# Designing an antibody Fv against nucleoid-associated protein DBW65_00965

The target was nucleoid-associated protein DBW65_00965 from Alphaproteobacteria: MKNMLNMLKQAQEMKSNFAKLKQNIENTFFFGESSDGFVKVKVNGKGLLVDLSILYEDNNSMDQVEESVKYAYSDAKKKSDEFCESEMNKATGGMSLPFDMKSFL

The starting Fv, numbered sequentially along each chain: VH: EVQLVESGGGLVQPGGSLRLSCSASGFELSDSDMHWVRQVPGKGLVWISFTPENGPYTAYADSVRGRFIISRDNAKNTLYLEMNNLRGEDTAVYYCARIYDEAYDWGQGTLVTVSS VL: DIQLTQSPDSLAVSLGERATINCKSSQSRKFGRSRDGYLNWYQQRPGQPPRLLIHWAKLRNSGVPDRFSGSGFGTDFTLTITSLQAEDVAIYYCQQDHGRRLTFGQGTKLEIK

Co-folded model of the target and the binder:
């Protein structure tokens, strides 16, 4: 049936596009820092924390360090999520999908 | 295309005042941490001042604290440096810079000469 | 505040050869283990503003040729330029920050031998 073959072809093209998308997302980096700039983080497009840099004075409390790390990660994660959403929109031809495409990756 | 264009430099006498402007295009100034950096001709880069994307807390190098005021007008997409009580050691090329995340953009600089 | 000390202050290198510039930071504190330190490298050609070459110790900025590479962690960082070209004549600066306050190295002048 021609309709069945067309659907299979579209599914194979979408699978190939998602494989390329996944690799692009995993290999793109985003950066964040705390409001005071003492903590910097590096994440990839999936939001994985890849690297962390802490520059703190001896008089800083551990609570300050912990809050700064959370802030810096949230800053980077926001940028990563925006990129991932943008790349998903490009891969689907601009269609808005009703589900979390990250679960497929 | 991101561009930063400084203006307002010139010759001024010691004790005088000058206001530098940095016109930004290709991005929203309201989304960026901004810096001023200066360079004495033939010398290295020296950080001067910072204004955050969010919040009121600016920072200054000790050499300019109390004399220089960094500000921004987000509606005009323009960064400012008000320089007061100028001294000979303030003679330099002044750069505005966006040093934020992956955005490392510098203007062409404007020369300030403080001389009698 | 951080002090950044570059070496050498100047060097002359023949076209096509390798140039190596070092930057030593007075302080590095990292929480956890990382293979990369945090440090940036800038190029400033005569009469031009600074241009970012390397960020996060070894990540080349967009449009920077592969002959530029960075390495290092902790307090010791290196910029390497292989196959030196005439357009690489410039002053090179390393840069770190202490909070939102930036610190630059004193600069290294690179010339053609």
């Amino acid at each position: 049936m021609k309709n069945m073959l067309n659907m299979l072809k579209q599914a194979q093209e979408m699978k190939s596009n998602f494989a390329k998308l996944k690799q692009n997302i995993e290999n793109t980096f985003f950066f964040g820092e705390s409001s005071d700039g003492f903590v910097k983080v590096k994440v990839n497009g999936k939001g994985l924390l890849v690297d962390l840099s802490i520059l703190y004075e001896d008089n800083n409390s551990m609570d300050q360090v912990e809050e700064s790390v959370k802030y810096a990660y949230s800053d980077a994660k926001k940028k990563s999520d925006e990129f991932c959403e943008s790349e998903m929109n490009k891969a689907t031809g601009g269609m808005s999908l009703p589900f979390d495409m990250k679960s497929f990756l | 295309e991101v561009q930063l264009v400084e203006s307002g430099g010139g010759l001024v006498q010691p004790g005088g005042s000058l206001r530098l402007s940095c016109s930004a295009s290709g991005f929203e100034l309201s989304d960026s941490d901004m810096h001023w950096v200066r360079q004495v001709p033939g010398k290295g880069l020296v950080w001067i001042s910072f204004t955050p994307e969010n919040g009121p807390y600016t920072a200054y190098a000790d050499s300019v604290r109390g004399r220089f005021i960094i500000s921004r007008d987000n509606a005009k997409n323009t960064l400012y440096l008000e320089m007061n009580n100028l001294r000979g050691e303030d003679t330099a090329v002044y750069y505005c810079a966006r040093i934020y995340d992956e955005a490392y953009d510098w203007g062409q600089g404007t020369l300030v000469t403080v001389s009698s | 505040d951080i002090q950044l000390t570059q070496s050498p202050d100047s060097l002359a290198v023949s076209l096509g050869e390798r140039a190596t510039i070092n930057c030593k930071s007075s302080q590095s504190r990292k929480f956890g283990r990382s293979r990369d330190g945090y440090l940036n490298w800038y190029q400033q050609r005569p009469g031009q503003p600074p241009r970012l070459l390397i960020h996060w110790a070894k990540l080349r900025n967009s449009g920077v040729p592969d002959r530029f590479s960075g390495s290092g962690f902790g307090t010791d960082f290196t910029l390497t330029i292989t196959s030196l070209q005439a357009e690489d004549v410039a002053i090179y600066y390393c840069q770190q920050d202490h909070g939102r306050r930036l610190t630059f190295g004193q600069g290294t002048k690179l010339e053609i031998k």

Nothing was measured in the laboratory; all structures and effects on binding came from a model.

## CDR-L3 and the target's S34–F38 loop

The first candidate combined L:Q27K in CDR-L1 with L:R100K in CDR-L3 (H: and L: mark the binder's heavy and light chains; unprefixed residues are the target's). It was predicted to improve binding. L:Q27 had only grazed L55, and the lysine found no lasting partner. L:K100 kept the arginine's salt bridge to E33 and its packing on D36 and G37, but gave up hydrogen bonds to the S34 and S35 backbone. The binder also repositioned, easing L:D36 away from the like-charged D51. Neither mutation could be credited alone, and both entered the parent, the best design so far.

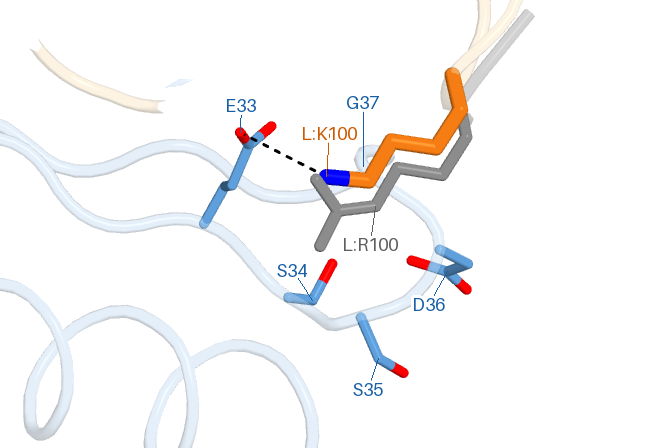
L:R100K beside E33 and S34–G37, with the old side chain gray, the new one orange and target residues blue. Only one of the repeated predictions is pictured each time, with dashes for its possible hydrogen bonds; the text counts only contacts that most of the models share.

Next came L:G99R, also in CDR-L3, and the predicted effect was negative. The glycine had lain lightly against D36, G37, F38 and L55. Arginine hydrogen-bonded to the D36 backbone and packed on F38, but L:H98 lost F38 and L:K100 lost D36. The long side chain seemed to win its contacts at its neighbours' expense.

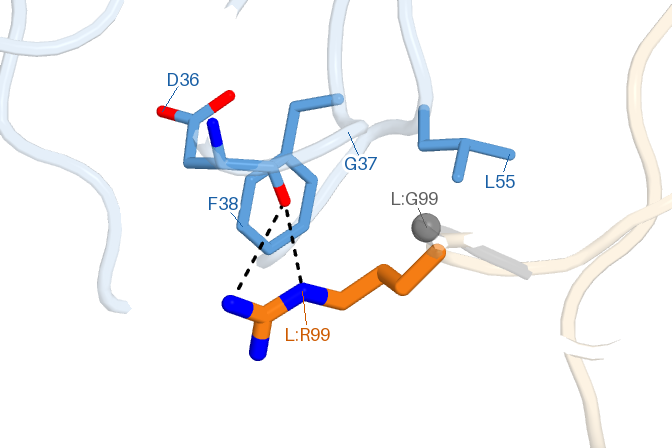
L:G99R with D36, G37, F38 and L55.

Pairing L:G99R with H:Y57R in CDR-H2 was expected to reduce affinity. H:Y57 had no stable contact, and its replacement merely brushed D36. This time L:R99 formed a salt bridge with E57 while packing on F38, and L:H98 again lost its hold on that ring. The parent stayed as it was.

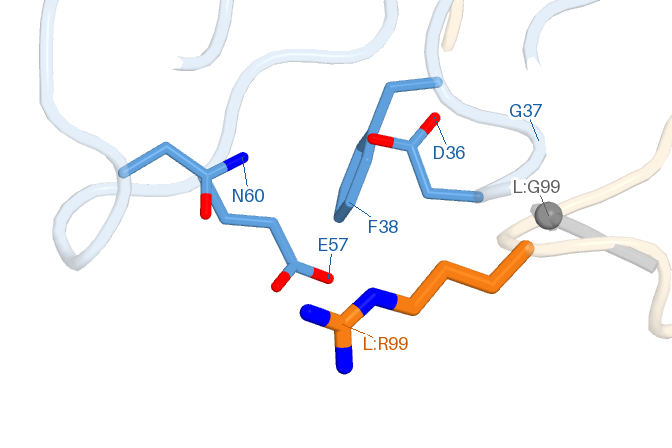
L:G99R with D36–F38, E57 and N60.

## The light chain on the target's strands

With H:Y100K in CDR-H3, L:Y38E in CDR-L1 and L:G99N together, the modelled interface deteriorated sharply. No reliable binding arrangement emerged, so there were no new contacts to inspect. Of the replaced residues, only L:Y38 had a firm contact, packing on K40. Glutamate might seem a natural partner for lysine, but it cannot supply a ring's broad surface. That was one possible explanation among three simultaneous mutations.

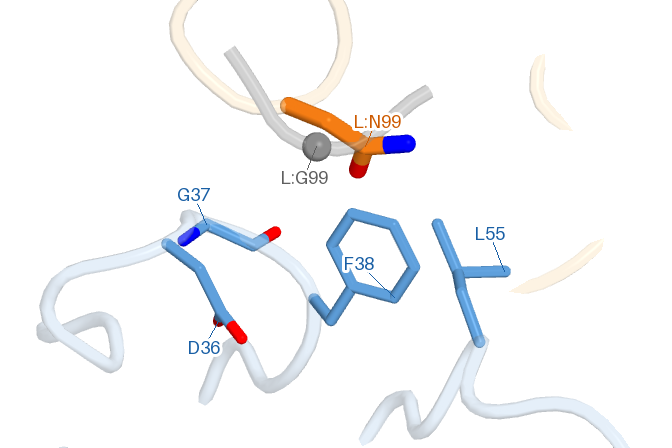
L:G99N with D36, G37, F38 and L55.

L:Y38W on its own left predicted binding about the same. Where tyrosine had packed on K40, the larger indole also covered G37, F38, S53, I54 and L55. The binder shifted, and L:K30 reached Y56 and E57, while L:R35 let go of G37 and K40. These gains and losses may have cancelled, and the parent kept its tyrosine.

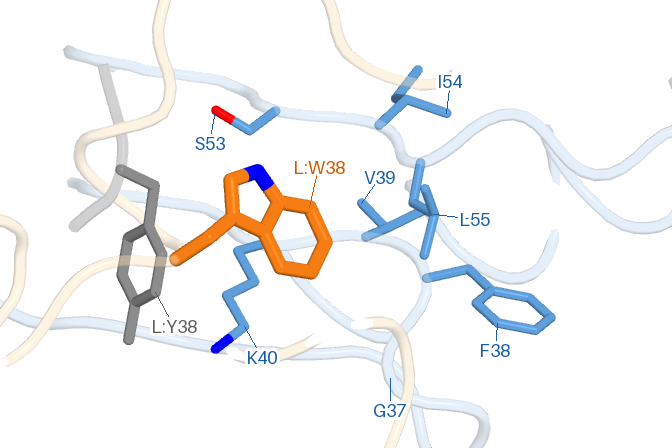
L:Y38W with G37–K40 and S53–L55.

In CDR-L2, L:L59R brought a predicted loss. Leucine had packed against F29, F31 and K42, whereas arginine retained only F31. The Fv settled differently, and H:E102 came off F31. Placing a positive charge near K42 was plausibly unfavorable, and the leucine stayed.

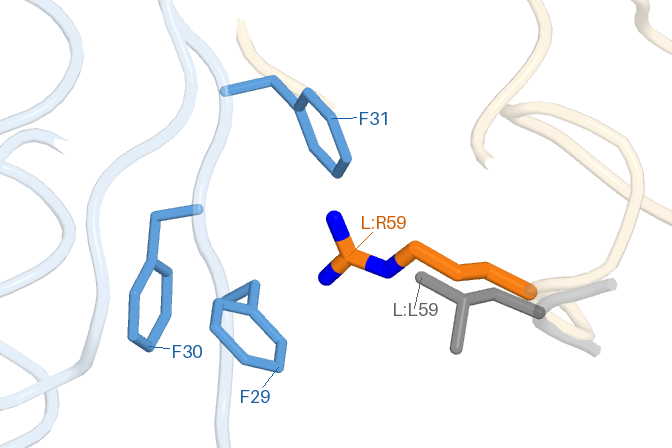
L:L59R with F29, F30 and F31, the old binder laid onto the new pose.

## CDR-H3 and the light-chain loops around K40

For H:Y100W, the predicted effect was neutral. The tyrosine had made no persistent contact, while tryptophan hydrogen-bonded to E33 and packed on E33 and K40. The contacts did not explain why this brought no benefit, and the mutation was not kept.

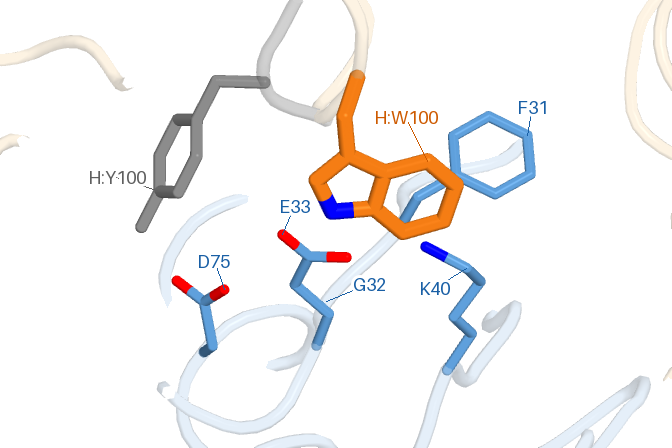
H:Y100W with F31, G32, E33, K40 and D75.

The combination of L:Y38E, L:L59F and L:G99S was predicted to impair binding severely. The model could not place the Fv with confidence. The mutations had altered the ring on K40, the leucine on F29, F31 and K42, and the glycine beside the target's loop. Both candidates carrying L:Y38E had now fared very poorly, but both also replaced L:G99, so the cause remained unresolved.

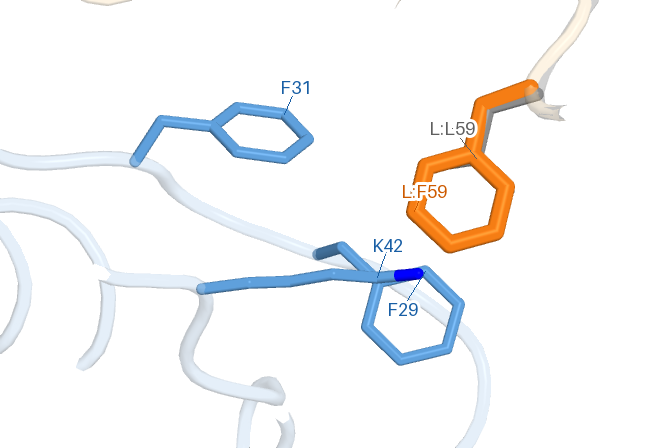
L:L59F with F29, F31 and K42, the variant laid onto the earlier design's pose.

## CDR-L1 and the target's S53–E57 stretch

Three CDR-L1 mutations, L:K30R, L:G37A and L:Y38W, were together expected to enhance affinity. L:K30 had lacked a steady partner. The arginine packed on L55, formed a salt bridge with E57 and hydrogen-bonded to the Y56 backbone, including a main-chain pairing. L:A37 added packing on K40 that glycine had not provided. L:W38 spread from K40 across G37, F38, V39, S53 and L55, with a hydrogen bond to S53, although L:R35 lost contacts nearby.

Since tryptophan alone had been neutral, the gain apparently needed one or both of its companions. All three mutations were carried into the new parent.

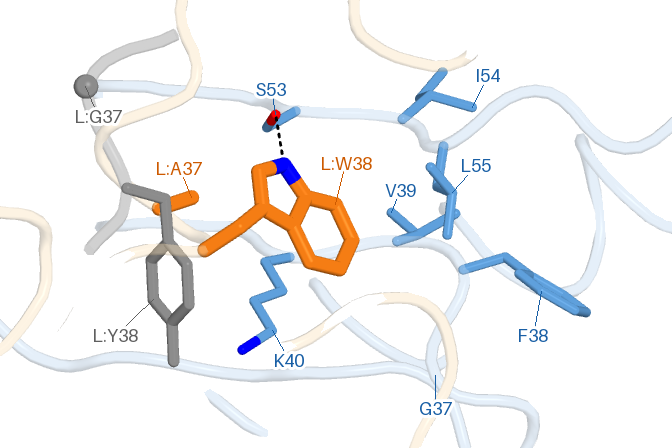
L:Y38W and L:G37A with G37–K40 and S53–L55, the old binder laid onto the new pose.

When L:R30S was joined with L:K100Q, the modelled interface deteriorated. Serine only skimmed L55, without the arginine's bonds to Y56 and E57. Glutamine hydrogen-bonded to the D36 backbone and packed on F38, but lost the salt bridge to E33. Each mutation removed a positive charge from an acidic partner, and either could have caused the decline.

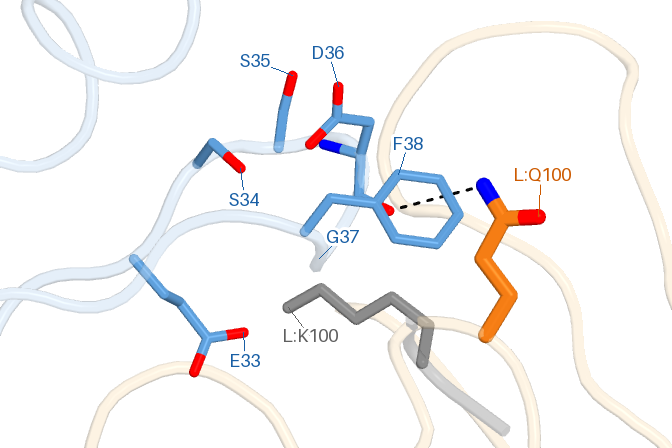
L:K100Q with E33 and S34–F38.

A predicted loss also followed L:R30K with L:D97A, the latter in CDR-L3. Despite keeping the charge, lysine reproduced none of the arginine's contacts and only just reached D58. Alanine removed an acid from near E33, but also gave up the salt bridge to K40. The binder moved, and L:A37 slipped off K40. Arginine's ability to donate several hydrogen bonds may have mattered, though L:D97A could equally have been responsible.

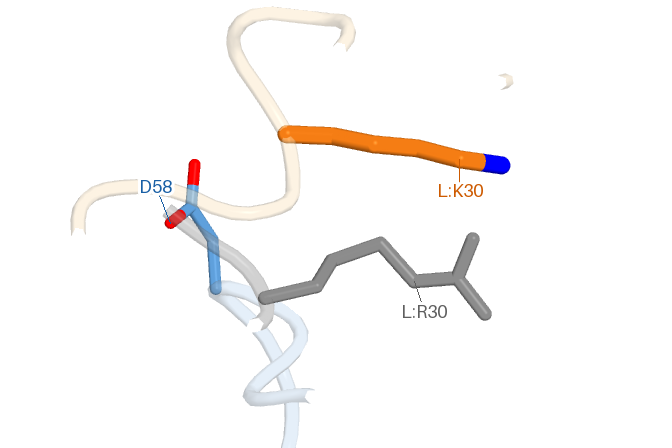
L:R30K with D58, the old binder laid onto the new pose.

## The CDR3 loops along F31–K40

H:E102M in CDR-H3, combined with L:D97E, had a strongly negative predicted effect. No credible complex was obtained. In the parent, H:E102 packed on F31, and L:D97 paired with K40 while lying close to E33. A longer acid might have fitted poorly between those opposite charges, but its effect could not be separated from the methionine's.

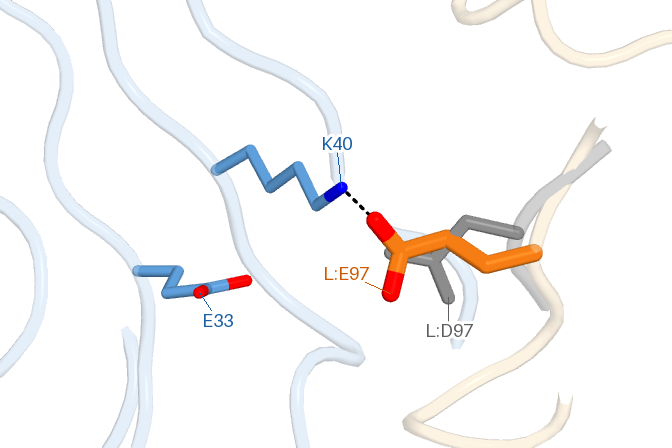
L:D97E with E33 and K40.

L:G99R was then tested alone on the current parent, where it was expected to reduce affinity greatly. The glycine's light touch on D36–F38 and L55 gave way to a complex too uncertain to interpret. The same mutation had cost less before CDR-L1 was remodelled, suggesting that its effect depended on the surrounding residues.

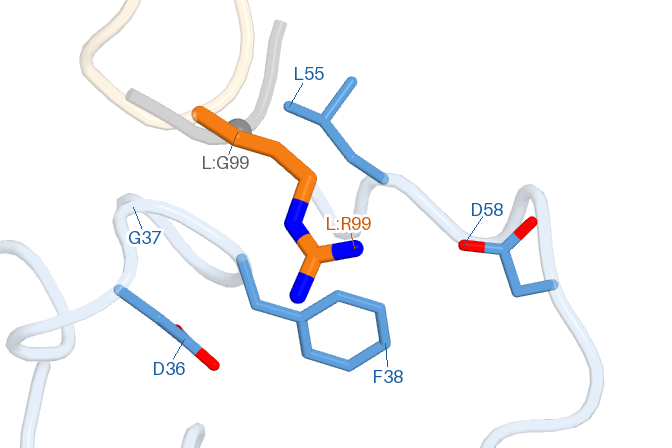
L:G99R with D36–F38, L55 and D58.

Another candidate carried L:G99R with the CDR-L1 mutations L:R30M and L:S34G, and the predicted loss was large. Again the Fv had no well-defined placement. Methionine could not replace the salt bridge from L:R30 to E57, while L:S34 had only grazed S53. Because L:G99R alone had fared similarly, little could be learned about the other two.

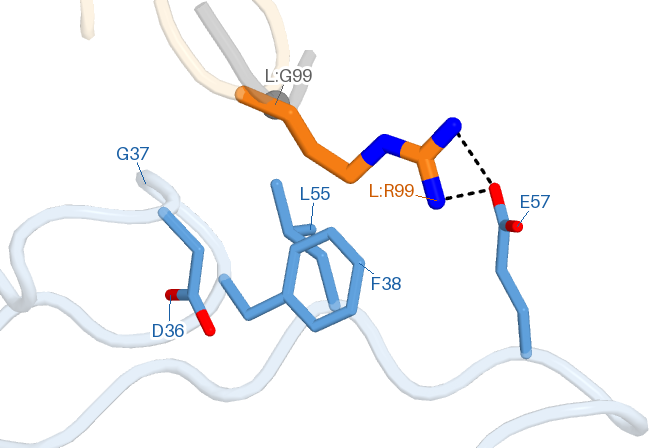
L:G99R with D36–F38, L55 and E57.

With H:Y100L, the modelled interface was about as good as before. The tyrosine had lain at the fringe of E33 and D75, and leucine packed on E33. As with tryptophan, extra contact here made no clear difference, so the parent kept H:Y100.

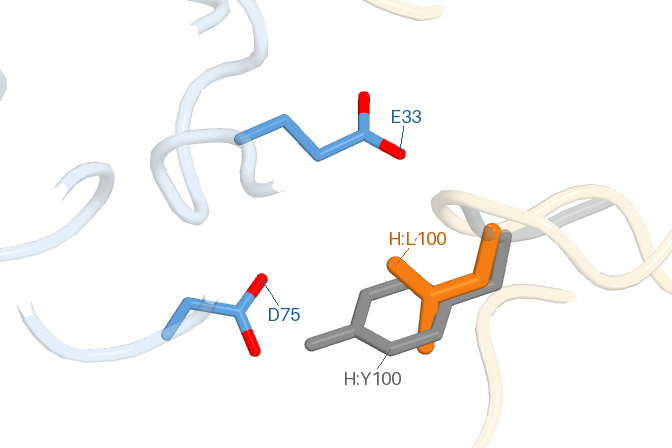
H:Y100L with E33 and D75.

## CDR-L2 at K42, and the loops beside E57

The single mutation L:L59E was predicted to improve binding. Glutamate preserved the leucine's packing on F31 and added a salt bridge to K42, although L:K100 lost its packing on D36. Arginine here had been unfavorable on an earlier parent, so both results were consistent with K42 preferring an opposite charge. L:E59 became part of the parent.

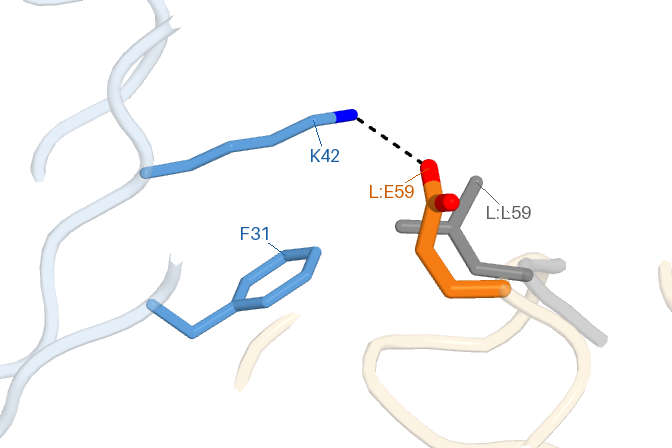
L:L59E with F31 and K42.

Combining L:R30Y with L:G99R produced no clear change in predicted affinity. Tyrosine kept the main-chain hydrogen bond with Y56 but lost the arginine's other contacts. L:R99 took over the salt bridge to E57, packed on G37, F38 and L55, and hydrogen-bonded to the D36 backbone. H:E53 also gained hydrogen bonds to S35 and Y71. One arginine may have compensated for the other, although removing L:R30 had not rescued L:G99R in the candidate with L:R30M and L:S34G. The parent was retained.

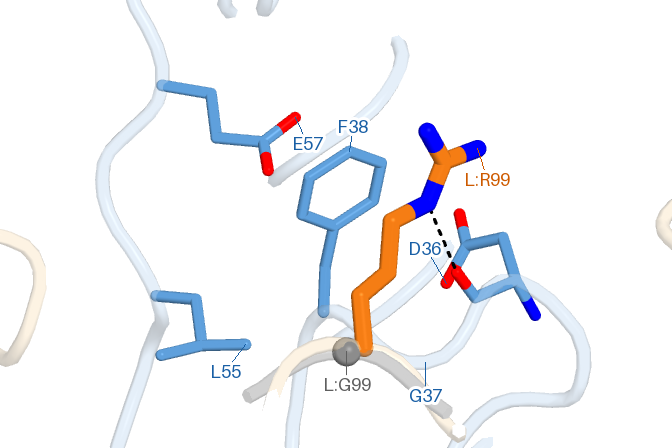
L:G99R with D36–F38, L55 and E57.

## The interface as a whole

The best design was the L:L59E candidate, which also carried L:Q27K, L:K30R, L:G37A, L:Y38W and L:R100K, with the heavy chain unchanged. It was predicted to bind far better than the starting Fv, though confidence in its modelled interface was only moderate.

Its sequence was: VH: EVQLVESGGGLVQPGGSLRLSCSASGFELSDSDMHWVRQVPGKGLVWISFTPENGPYTAYADSVRGRFIISRDNAKNTLYLEMNNLRGEDTAVYYCARIYDEAYDWGQGTLVTVSS VL: DIQLTQSPDSLAVSLGERATINCKSSKSRRFGRSRDAWLNWYQQRPGQPPRLLIHWAKERNSGVPDRFSGSGFGTDFTLTITSLQAEDVAIYYCQQDHGKRLTFGQGTKLEIK

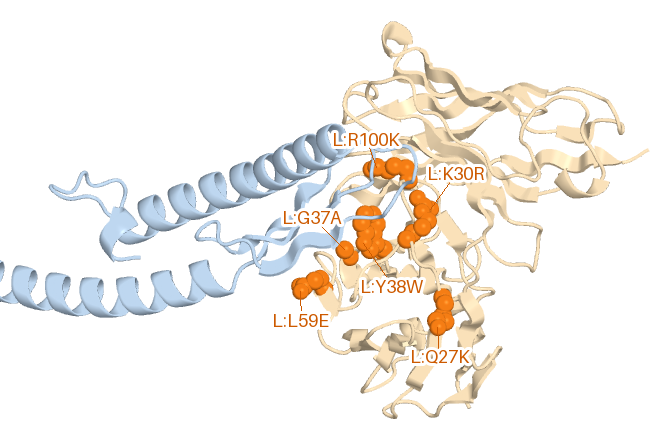
The whole final complex, with the target pale blue, the binder pale orange and side chains that differ from the start as orange spheres.

The predictions favored broad aromatic packing on the target's strands. L:W56 covered F31, K40–K42 and D51, with L:H55 and H:E102 also on F31. L:W38 lay across G37–K40, S53 and L55, beside a small L:A37. That tryptophan was part of a gain only when it came with L:A37 and L:R30.

Around this core, the predictions favored complementary charges. The target's lysines were met by acids: L:E59 at K42, L:D97 at K40 and H:D101 at K79. Its glutamates were met by bases: L:K100 at E33, and L:R30 at E57, where the arginine also held the Y56 backbone. Of these, the acid at L:59 had the most direct support, having been introduced alone.

The predictions argued against arginine at L:59 and generally against replacing L:G99, which never brought a gain. Candidates that put glutamate at L:38 or changed L:D97 also fared poorly, though always with other mutations present. Added contact alone was not enough, as H:100 showed; the favored design joined close packing with matched charges.